Student: The target is the Protein TusC homolog from Aliivibrio fischeri: MNRLGFVFQSAPHSTSKGREGLDAILAASAYSEDIQIFFIGDGVLQLLKNQEPEKILSRDYISGFKMLELYDLEEIFVCQNAMGNRGIKEEYLLIDVDSISNKDINEKLSQCDQIMVF

The starting antibody Fv is: VH: EVQLVESGGGLVKPGGSLRLSCAASGFTFSKLVMHWVRQTPEKRLEWVATINHKGEHMYFPDSVKGRFTISRDNAKNSLYLQMNSLRAEDTAVYYCARGAYNEGGRNVLAMGVWGQGTTVTVSS VL: DIVMTQTPLSLSVTPGQPASISCKSSQRLVLSTSINYLNWYLQKPGQSPQLLIYYASNRYSGVPDRFSGSGSGTDFTLKISRVEAEDVGVYYCMQTVNLPFTFGGGTKVEIK

In silico complex, binder last:
């Protein structure tokens, strides 16, 4: 199996990288069942509930992360330190994730055959 | 050979409850996303609910959120819609639908197979 | 919610002639550059809806090649190259780019 890692590290309001990453995952899902998704650094902000979409219309793609579960993409990890440093609890997030350590993230990334960063 | 058969529709008073069932056959039910879609008397189609293949993630529009529950029993190849606090605007034909998948077996976010529907009428 | 607007509301076509149905969305149905999350369905009289087109232009399995979909962004078209009697019914577009999923109001196609 070809294991693909998708890493989100950018904030939702500063770049188009979150949209690009979501689109890449959706495209890759057509030919890989072994996909792992990681949110690190400012990337954890992309999963927050309570976005003000009418005020930040260019970021409407944020709700699209809910659709990852419909693709049966359930290996979704967030960095514990990134969450803690930003005061983010798992119940604030749009989707179910596993909050894991930097060490565990590095181990999982080392097992990926390809890694794409956004 | 793929079949979806809905049941459980009927006449119910406002505020009442109904449980719809959908029996699936001819495919591996436990691997596929399932949906409920309703058609109003005015022939408008409205998405009602979606459930992932494991039954762990469920999605609803605001119009039914908190009142409707979707569930599945993969051992029985069955999909369910529990409808509570029914209103006149919930009157519709309710369709069970299976997700559409491409030749590579990936969900393409469409409703590929539909049942024949079961009618729900909410009236005094 | 994304509003899907179909035109015309009804269409009367001579058998063997082409037909064209428009669907416009209130927001873009593409997340990046390539996939448009728009589906087309046909509901024949007395039947359940059936999927014709997914991702704006891909024919679903078993759909005749006289059906074709095109468009991108917010403007989409379903074409029937030669209308047959069995093509009578109501055509619906649907977006799946964001929740809630939403349908167009339908376009009724009849034979004159």
């Amino acid at each position: 199996m070809n294991r693909l890692g998708f890493v989100f590290q950018s904030a939702p309001h500063s770049t188009s990288k979150g949209r690009e990453g979501l689109d890449a995952i959706l495209a890759a899902s057509a030919y890989s069942e072994d996909i792992q998704i990681f949110f690190i650094g400012d990337g954890v902000l992309q999963l927050l509930k309570n976005q003000e979409p009418e005020k930040i219309l260019s970021r409407d793609y944020i709700s699209g992360f809910k659709m990852l579960e419909l693709y049966d993409l359930e290996e979704i990890f967030v960095c514990q330190n990134a969450m803690g440093n930003r005061g983010i609890k798992e119940e604030y997030l749009l989707i179910d994730v596993d909050s894991i350590s930097n060490k565990d993230i590095n181990e999982k990334l080392s097992q990926c055959d390809q890694i794409m960063v956004f | 050979e793929v079949q979806l058969v809905e049941s459980g529709g009927g006449l119910v008073k406002p505020g009442g409850s109904l449980r719809l069932s959908c029996a699936a056959s001819g495919f591996t039910f436990s691997k596929l996303v399932m949906h409920w879609v309703r058609q109003t008397p005015e022939k408008r189609l409205e998405w009602v609910a979606t459930i992932n293949h494991k039954g762990e993630h469920m999605y609803f529009p605001d119009s039914v959120k908190g009142r409707f529950t979707i569930s599945r029993d993969n051992a029985k190849n069955s999909l369910y819609l529990q409808m509570n606090s029914l209103r006149a605007e919930d009157t519709a034909v309710y369709y069970c639908a299976r997700g559409a998948y491409n030749e590579g077996g990936r969900n393409v976010l469409a409703m590929g197979v539909w049942g024949q529907g079961t009618t729900v009428t909410v009236s005094s | 919610d994304i509003v899907m607007t179909q035109t015309p509301l009804s269409l009367s076509v001579t058998p063997g002639q082409p037909a064209s149905i428009s669907c416009k969305s209130s927001q873009r149905l593409v997340l990046s550059t390539s996939i448009n999350y728009l589906n087309w369905y046909l509901q024949k009289p007395g039947q359940s809806p059936q999927l014709l087109i997914y991702y704006a232009s891909n024919r679903y399995s078993g759909v005749p090649d006289r059906f074709s979909g095109s468009g991108s962004g917010t403007d989409f078209t379903l074409k029937i190259s030669r209308v047959e009697a069995e093509d009578v019914g109501v055509y619906y577009c649907m977006q799946t780019v964001n929740l809630p999923f939403t349908f167009g109001g339908g376009t009724k196609v009849e034979i004159k």

Tutor: All structures and outcomes here are predictions, with no experimental test behind them.

Student: I number each chain sequentially, with H: and L: marking the heavy and light chains and no prefix for the target. What do H:R106K and L:Y37H do? H:R106 hydrogen-bonds to the backbone of S29, S32 and Y71, while L:Y37 grazes L26 and Y71.

Tutor: The modelled interface improves, making this variant the current lead. H:K106 rests against S29 without those bonds, and L:H37 only brushes Y71, so the contacts don't explain the gain.

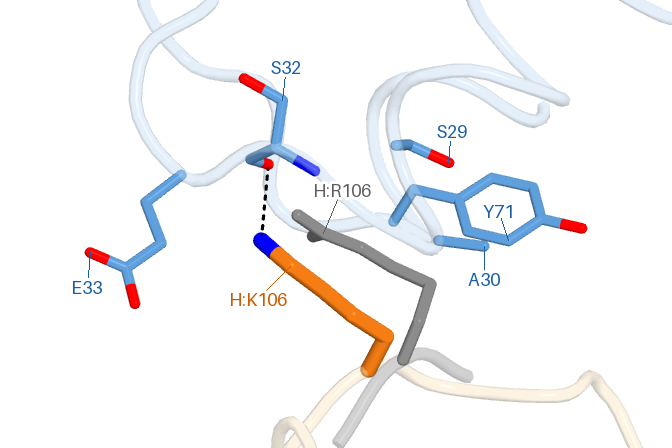
H:R106K near S29, S32 and Y71, with the old side chain gray, the new one orange and target residues blue. Throughout, dashed lines are the polar contacts of just the one model drawn; the text goes by what most predictions agree on, which may be fewer bonds.

Student: What about L:L31V, L:S32K and L:L99E? L:L31 leans on D23, L:S32 hydrogen-bonds to it, and L:L99 skims S63 and K66.

Tutor: The interface probably deteriorates, so the current lead stays. L:V31 meets D23 and A27, and L:E99 makes little contact. L:K32 forms a salt bridge with E20, which may not repay the bonds lost at D23 and elsewhere.

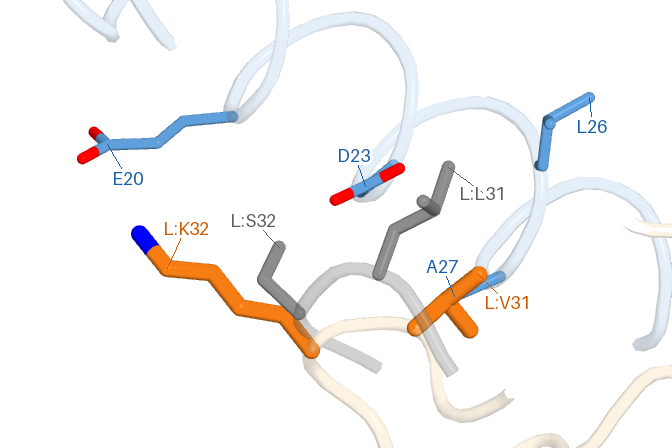
L:L31V and L:S32K beside E20, D23 and A27.

Student: And H:Y59L with L:L31Q? H:Y59 lies against K66 and L70, bonding to E69 and the K66 backbone. L:L31 touches D23.

Tutor: Little changes, and neither is kept. H:L59 retains the K66 and L70 packing, while L:Q31 bonds to D23 in a shifted pose. Gains and losses may cancel.

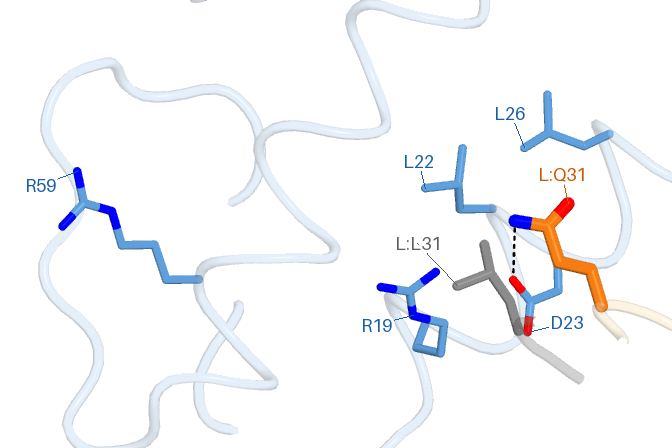
L:L31Q beside D23 and L26.

Student: How do H:K54N, L:V30D and L:L99Y fare? H:K54 has a salt bridge to E74, L:V30 has no stable contact, and L:L99 skims S63 and K66.

Tutor: They improve the modelled interface and all carry forward. H:N54 gives up the bridge and L:D30 finds no partner, but L:Y99 settles against K66 and M67. Its ring plausibly covers surface that leucine hardly reaches, though its share isn't isolated.

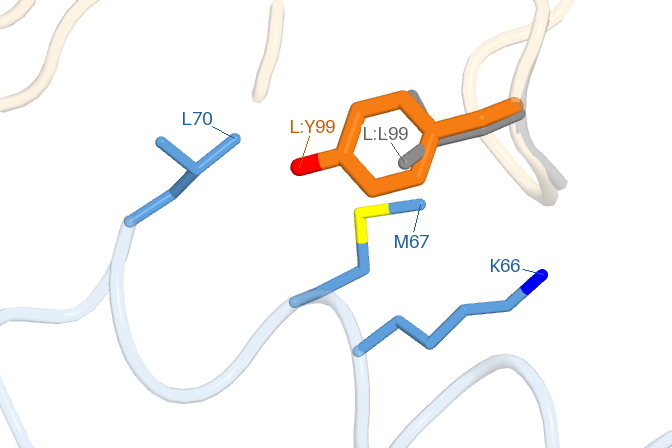
L:L99Y with K66, M67 and L70.

Student: Take H:N107V, L:S32G and L:V97I. H:N107 bonds to the L70 backbone, L:S32 touches R19 and bonds to D23, and the L:V97 backbone bonds to S63.

Tutor: Here the interface deteriorates, and the variant is dropped. H:V107 meets Y71, while L:G32 and L:I97 make only faint contact. Losing those hydrogen bonds together may be the cost.

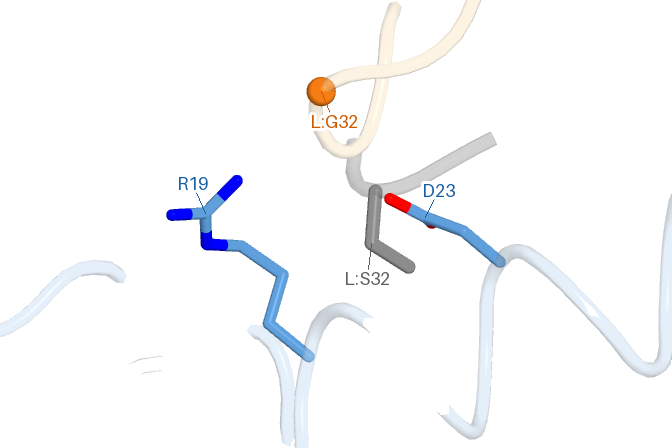
L:S32G near R19 and D23.

Student: What follows from L:T33E and L:Y99F? L:T33 touches D23 and bonds to it through its own backbone. L:Y99 sits against K66 and M67.

Tutor: The modelled interface improves, giving a new current lead. L:E33 only grazes D23, and L:F99 stays on M67, suggesting the hydroxyl is dispensable. The gain may arise in CDR-H3, where H:N102 now bonds to S29 and H:G104 to A30.

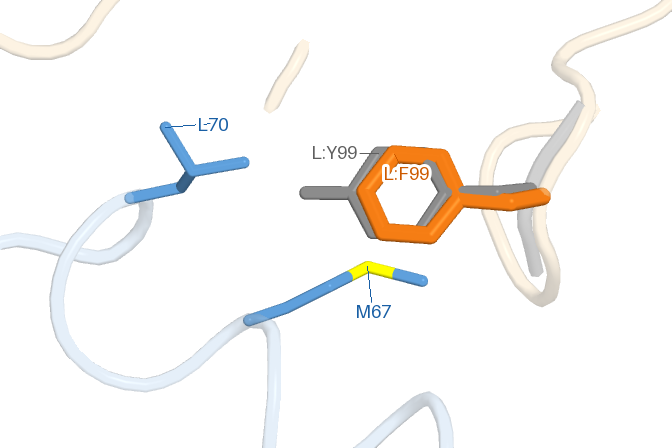
L:Y99F beside M67 and L70.

Student: And H:L32Y with L:S32G? H:L32 has no lasting contact. L:S32 touches R19, E20 and D23, with a backbone bond to D23.

Tutor: There is a slight improvement, and both are kept. H:Y32 stays out of steady contact, and L:G32 hardly meets the target, but L:S34 gains a bond to D23. Glycine may let the loop settle differently, although it also appears in a rejected combination.

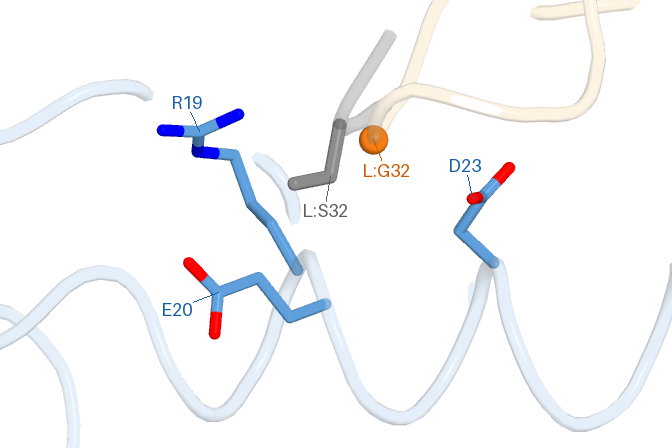
L:S32G with R19, E20 and D23.

Student: How about H:N52M and L:G32Y? H:N52 just reaches L70, and L:G32 brushes R19 and D23.

Tutor: The interface holds level, so the current lead stands. H:M52 meets E69 and L70, and L:Y32 spreads over S16, R19, E20 and D23. However, H:V33 and H:T50 lose L70, perhaps offsetting the added packing.

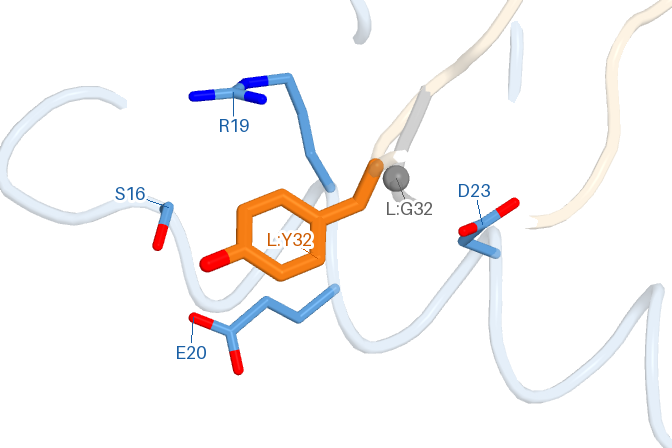
L:G32Y among S16, R19, E20 and D23.

Student: Consider H:K106R, L:D30V and L:I35L. H:K106 touches S29, D72 and L73 and bonds to the E33 backbone. The L:D30 and L:I35 backbones bond to R59 and D23 respectively, and L:I35 covers L26 and A27.

Tutor: A slight deterioration rules these out. H:R106 bonds to the backbone of S32, E33 and D72, but L:V30 loses R59 and L:L35 keeps only L26. A looser CDR-L1 could be responsible.

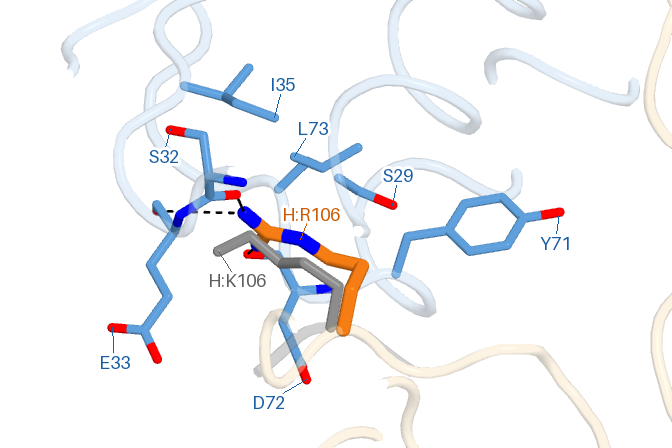
H:K106R near S32, E33 and D72.

Student: What of H:H57K, L:T96D and L:N98D? H:H57 rests on E69. L:T96 lightly contacts M67 and Y71, as L:N98 does S63 and M67.

Tutor: The modelled interface deteriorates, and none is adopted. H:K57 gains a salt bridge with D96, and L:D98 bonds to S63. Yet L:D98 also approaches D60, and L:D96 sits by M67, so repulsion and charge near nonpolar surface may outweigh those gains.

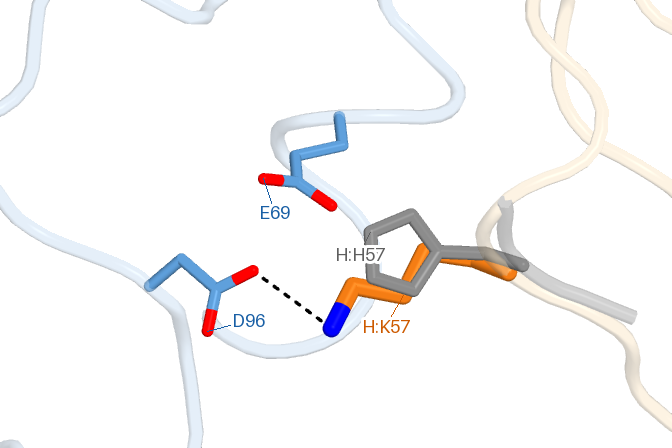
H:H57K with E69 and D96.

Student: And H:G104I, L:Y55I and L:N98H? H:G104 bonds to A30, backbone to backbone. L:Y55 grazes Y71, and L:N98 skims S63 and M67.

Tutor: This variant deteriorates and is set aside. The pose shifts, H:I104 trades the A30 bond for contact with Y31, L:I55 loses touch, and L:H98 just reaches D60. The rearrangement may be costly, but no single cause stands out.

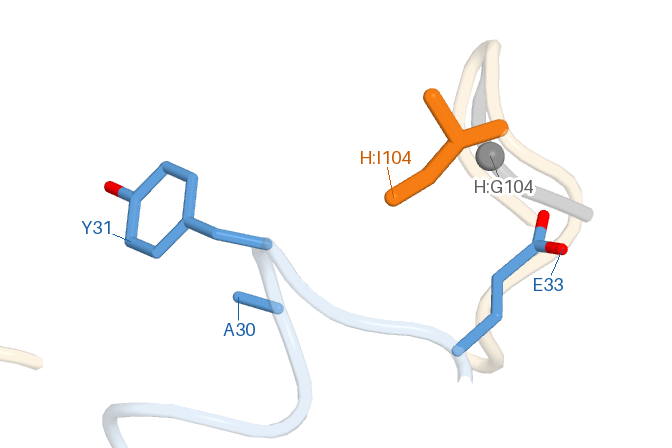
H:G104I near A30, Y31 and E33.

Student: What happens with H:N102T and L:H37R? H:N102 bonds to the side chain and backbone of S29 and touches A30. L:H37 brushes L26 and Y71.

Tutor: The interface deteriorates, leaving the current lead in place. L:R37 bonds to Y71 and the L26 backbone, but the pose moves and H:T102 disengages. Accommodating the long arginine may pull CDR-H3 off S29 and A30.

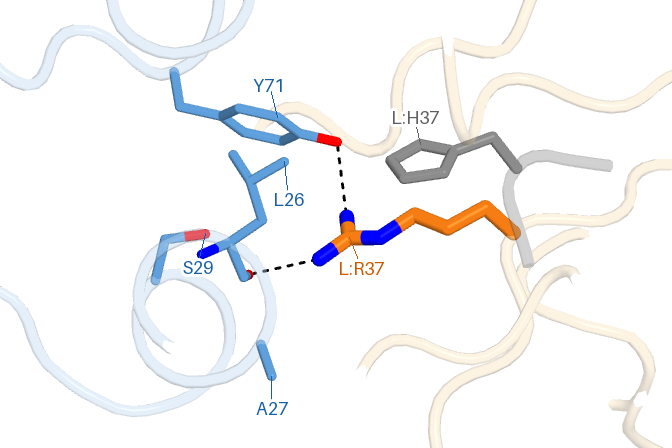
L:H37R beside L26 and Y71.

Student: Suppose H:G104S is paired with L:G32S. The heavy-chain glycine bonds to A30, while the light-chain one grazes R19 and D23.

Tutor: Deterioration is probable, so both glycines stay. H:S104 still bonds to A30, and L:S32 meets E20 and D23. H:N102 loses a bond to S29, hinting at a disturbed loop.

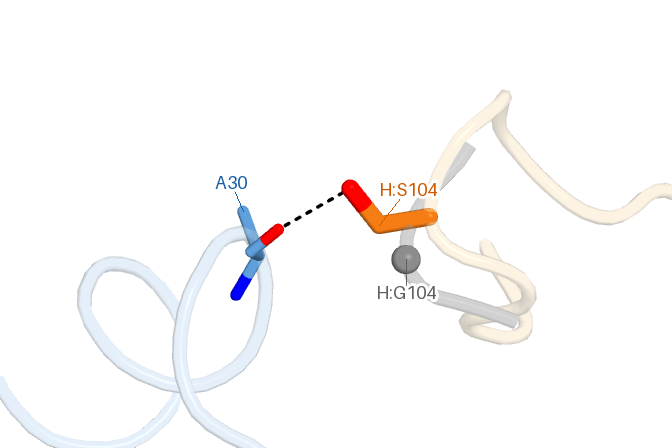
H:G104S next to A30.

Student: How do H:L109K, L:D30E and L:G32H compare? H:L109 lies against L70 and Y71, the L:D30 backbone bonds to R59, and L:G32 skims R19 and D23.

Tutor: The modelled interface deteriorates sharply, and all are discarded. The antibody can't be placed reliably, so there are no new contacts to read. Burying a charge against L70 and Y71 is a likely problem, though the other substitutions may contribute.

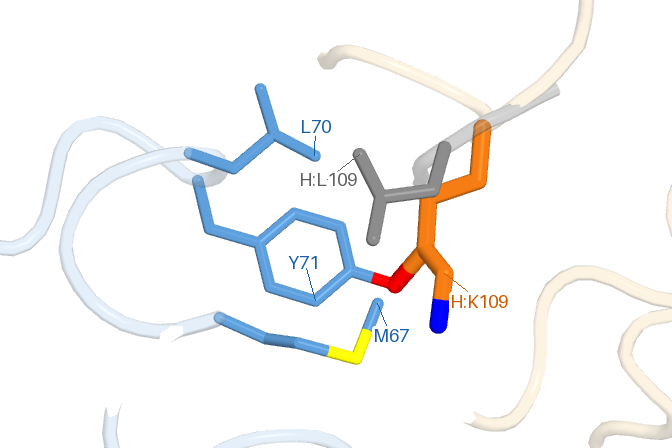
H:L109K with M67, L70 and Y71.

Student: And H:Y59M with H:G104F? H:Y59 now rests on L70, and H:G104 has its backbone bond to A30.

Tutor: The result is essentially unchanged, and neither carries forward. H:M59 covers K66 and L70, as leucine does, suggesting nonpolar bulk suffices there. H:F104 meets Y31, where aromatic packing may compensate for the lost bond.

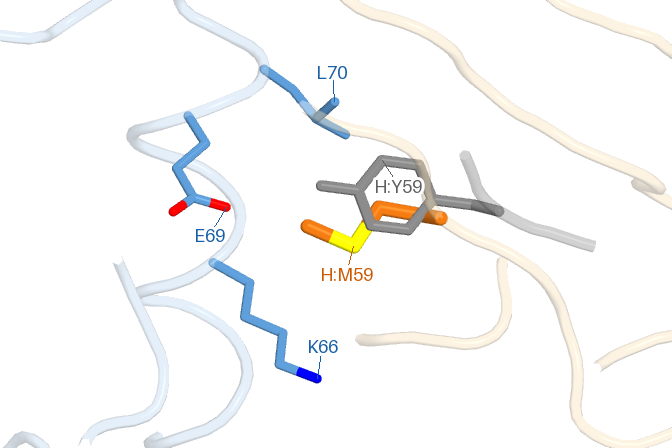
H:Y59M near K66, E69 and L70.

Student: What if H:G104S comes with L:G32R, replacing the glycines at A30 and beside R19 and D23?

Tutor: Then the interface deteriorates, and the current lead remains. L:R32 forms a salt bridge with E20, but H:S104 hardly reaches A30 and H:N102 again loses a bond to S29. The bridge apparently can't make up for those losses.

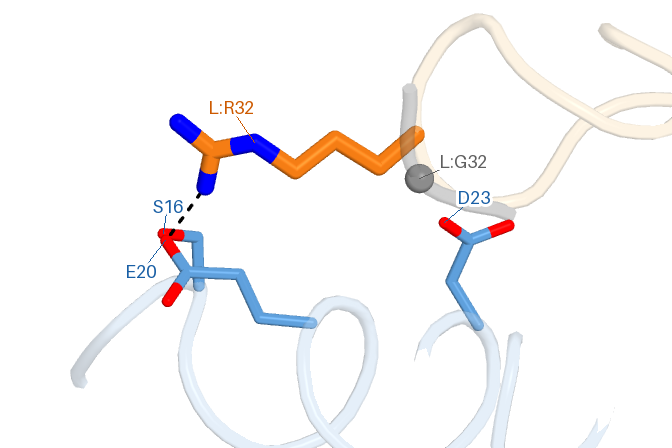
L:G32R beside S16, E20 and D23.

Student: Take H:N102D and H:K106R. H:N102 holds S29 and A30, while H:K106 contacts S29, D72, L73 and the E33 backbone.

Tutor: With this pair the interface deteriorates, so it isn't kept. H:R106 bonds to the backbone of S29 and S32, but H:D102 merely brushes A30, and H:G104 loses its bond. Aspartate lacks asparagine's side-chain hydrogen-bond donor, which may explain its release of S29, though not necessarily the outcome.

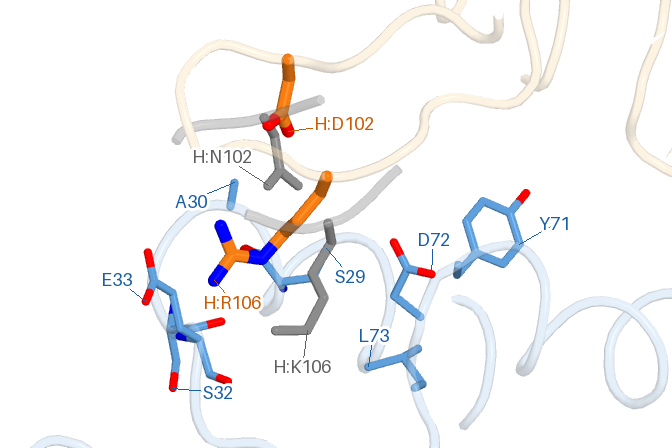
H:K106R and H:N102D around S29, A30, S32 and E33.

Student: What about H:E103S and H:K106P? H:E103 grazes A30 and E33, and H:K106 reaches S29, E33, D72 and L73.

Tutor: The deterioration is large, and both are rejected. H:S103 meets D72, while H:P106 rests only on A30. Proline lacks lysine's reach and charge and constrains the backbone, so it probably reshapes the loop.

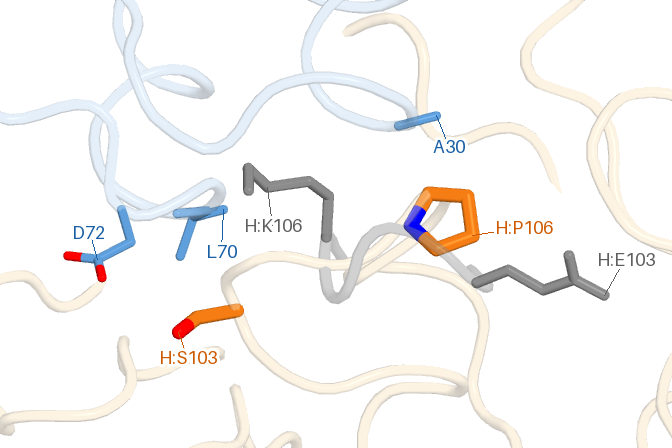
H:K106P and H:E103S near A30, L70 and D72.

Student: And H:N102D with H:N107I? H:N102 holds S29 and A30. H:N107 bonds to the L70 backbone, touches Y71 and bonds to D72 through its own backbone.

Tutor: The modelled interface comes out about even, and the current lead is retained. In a shifted pose, H:D102 disengages and H:I107 keeps only Y71. New bonds from H:N52 to E74 and H:H53 to D72 may compensate, so neither asparagine looks indispensable.

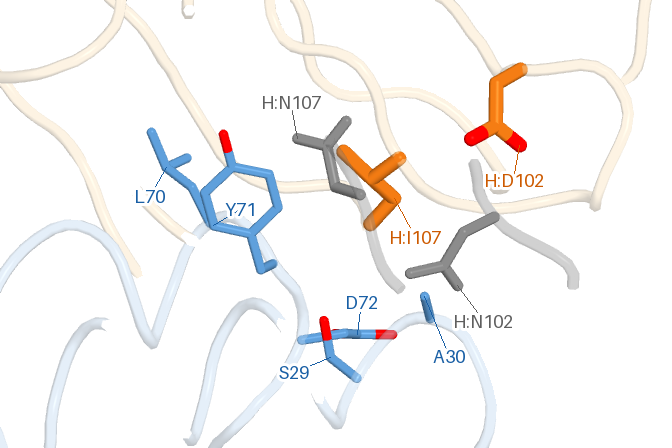
H:N107I and H:N102D with S29, A30, L70, Y71 and D72.

Student: Which design is best overall?

Tutor: The one carrying H:L32Y, H:K54N, H:R106K, L:V30D, L:S32G, L:T33E, L:Y37H and L:L99F. Its modelled interface improves greatly on the start and is predicted with moderate confidence: VH: EVQLVESGGGLVKPGGSLRLSCAASGFTFSKYVMHWVRQTPEKRLEWVATINHNGEHMYFPDSVKGRFTISRDNAKNSLYLQMNSLRAEDTAVYYCARGAYNEGGKNVLAMGVWGQGTTVTVSS VL: DIVMTQTPLSLSVTPGQPASISCKSSQRLDLGESINHLNWYLQKPGQSPQLLIYYASNRYSGVPDRFSGSGSGTDFTLKISRVEAEDVGVYYCMQTVNFPFTFGGGTKVEIK

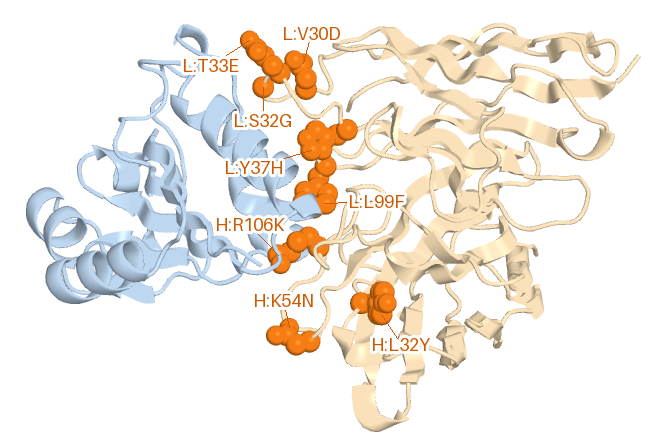
The final complex, with the target pale blue, the binder pale orange and side chains that differ from the start as orange spheres.

Student: What does this target want from a binder?

Tutor: The predictions favor nonpolar cover over M67, L70 and Y71: leucine at H:109, aromatic rings at L:99 and L:101, and tyrosine, leucine or methionine at H:59, supported by H:V33 and H:T50. In CDR-L1, they favor backbone and L:S34 hydrogen bonds around D23, with L:L31 against L22 and L:I35 against L26 and A27.

In CDR-H3, they favor lysine at H:106, hydrogen-bonding asparagines at H:102 and H:107, and glycine at H:104 beside A30, although some replacements at the last three break even.

Because the substitutions come in groups, individual blame is uncertain. Still, the predictions argue against charge at H:109, proline at H:106, serine at H:104 and acids at L:96 and L:98, and against gaining a salt bridge to E20 at the expense of existing hydrogen bonds.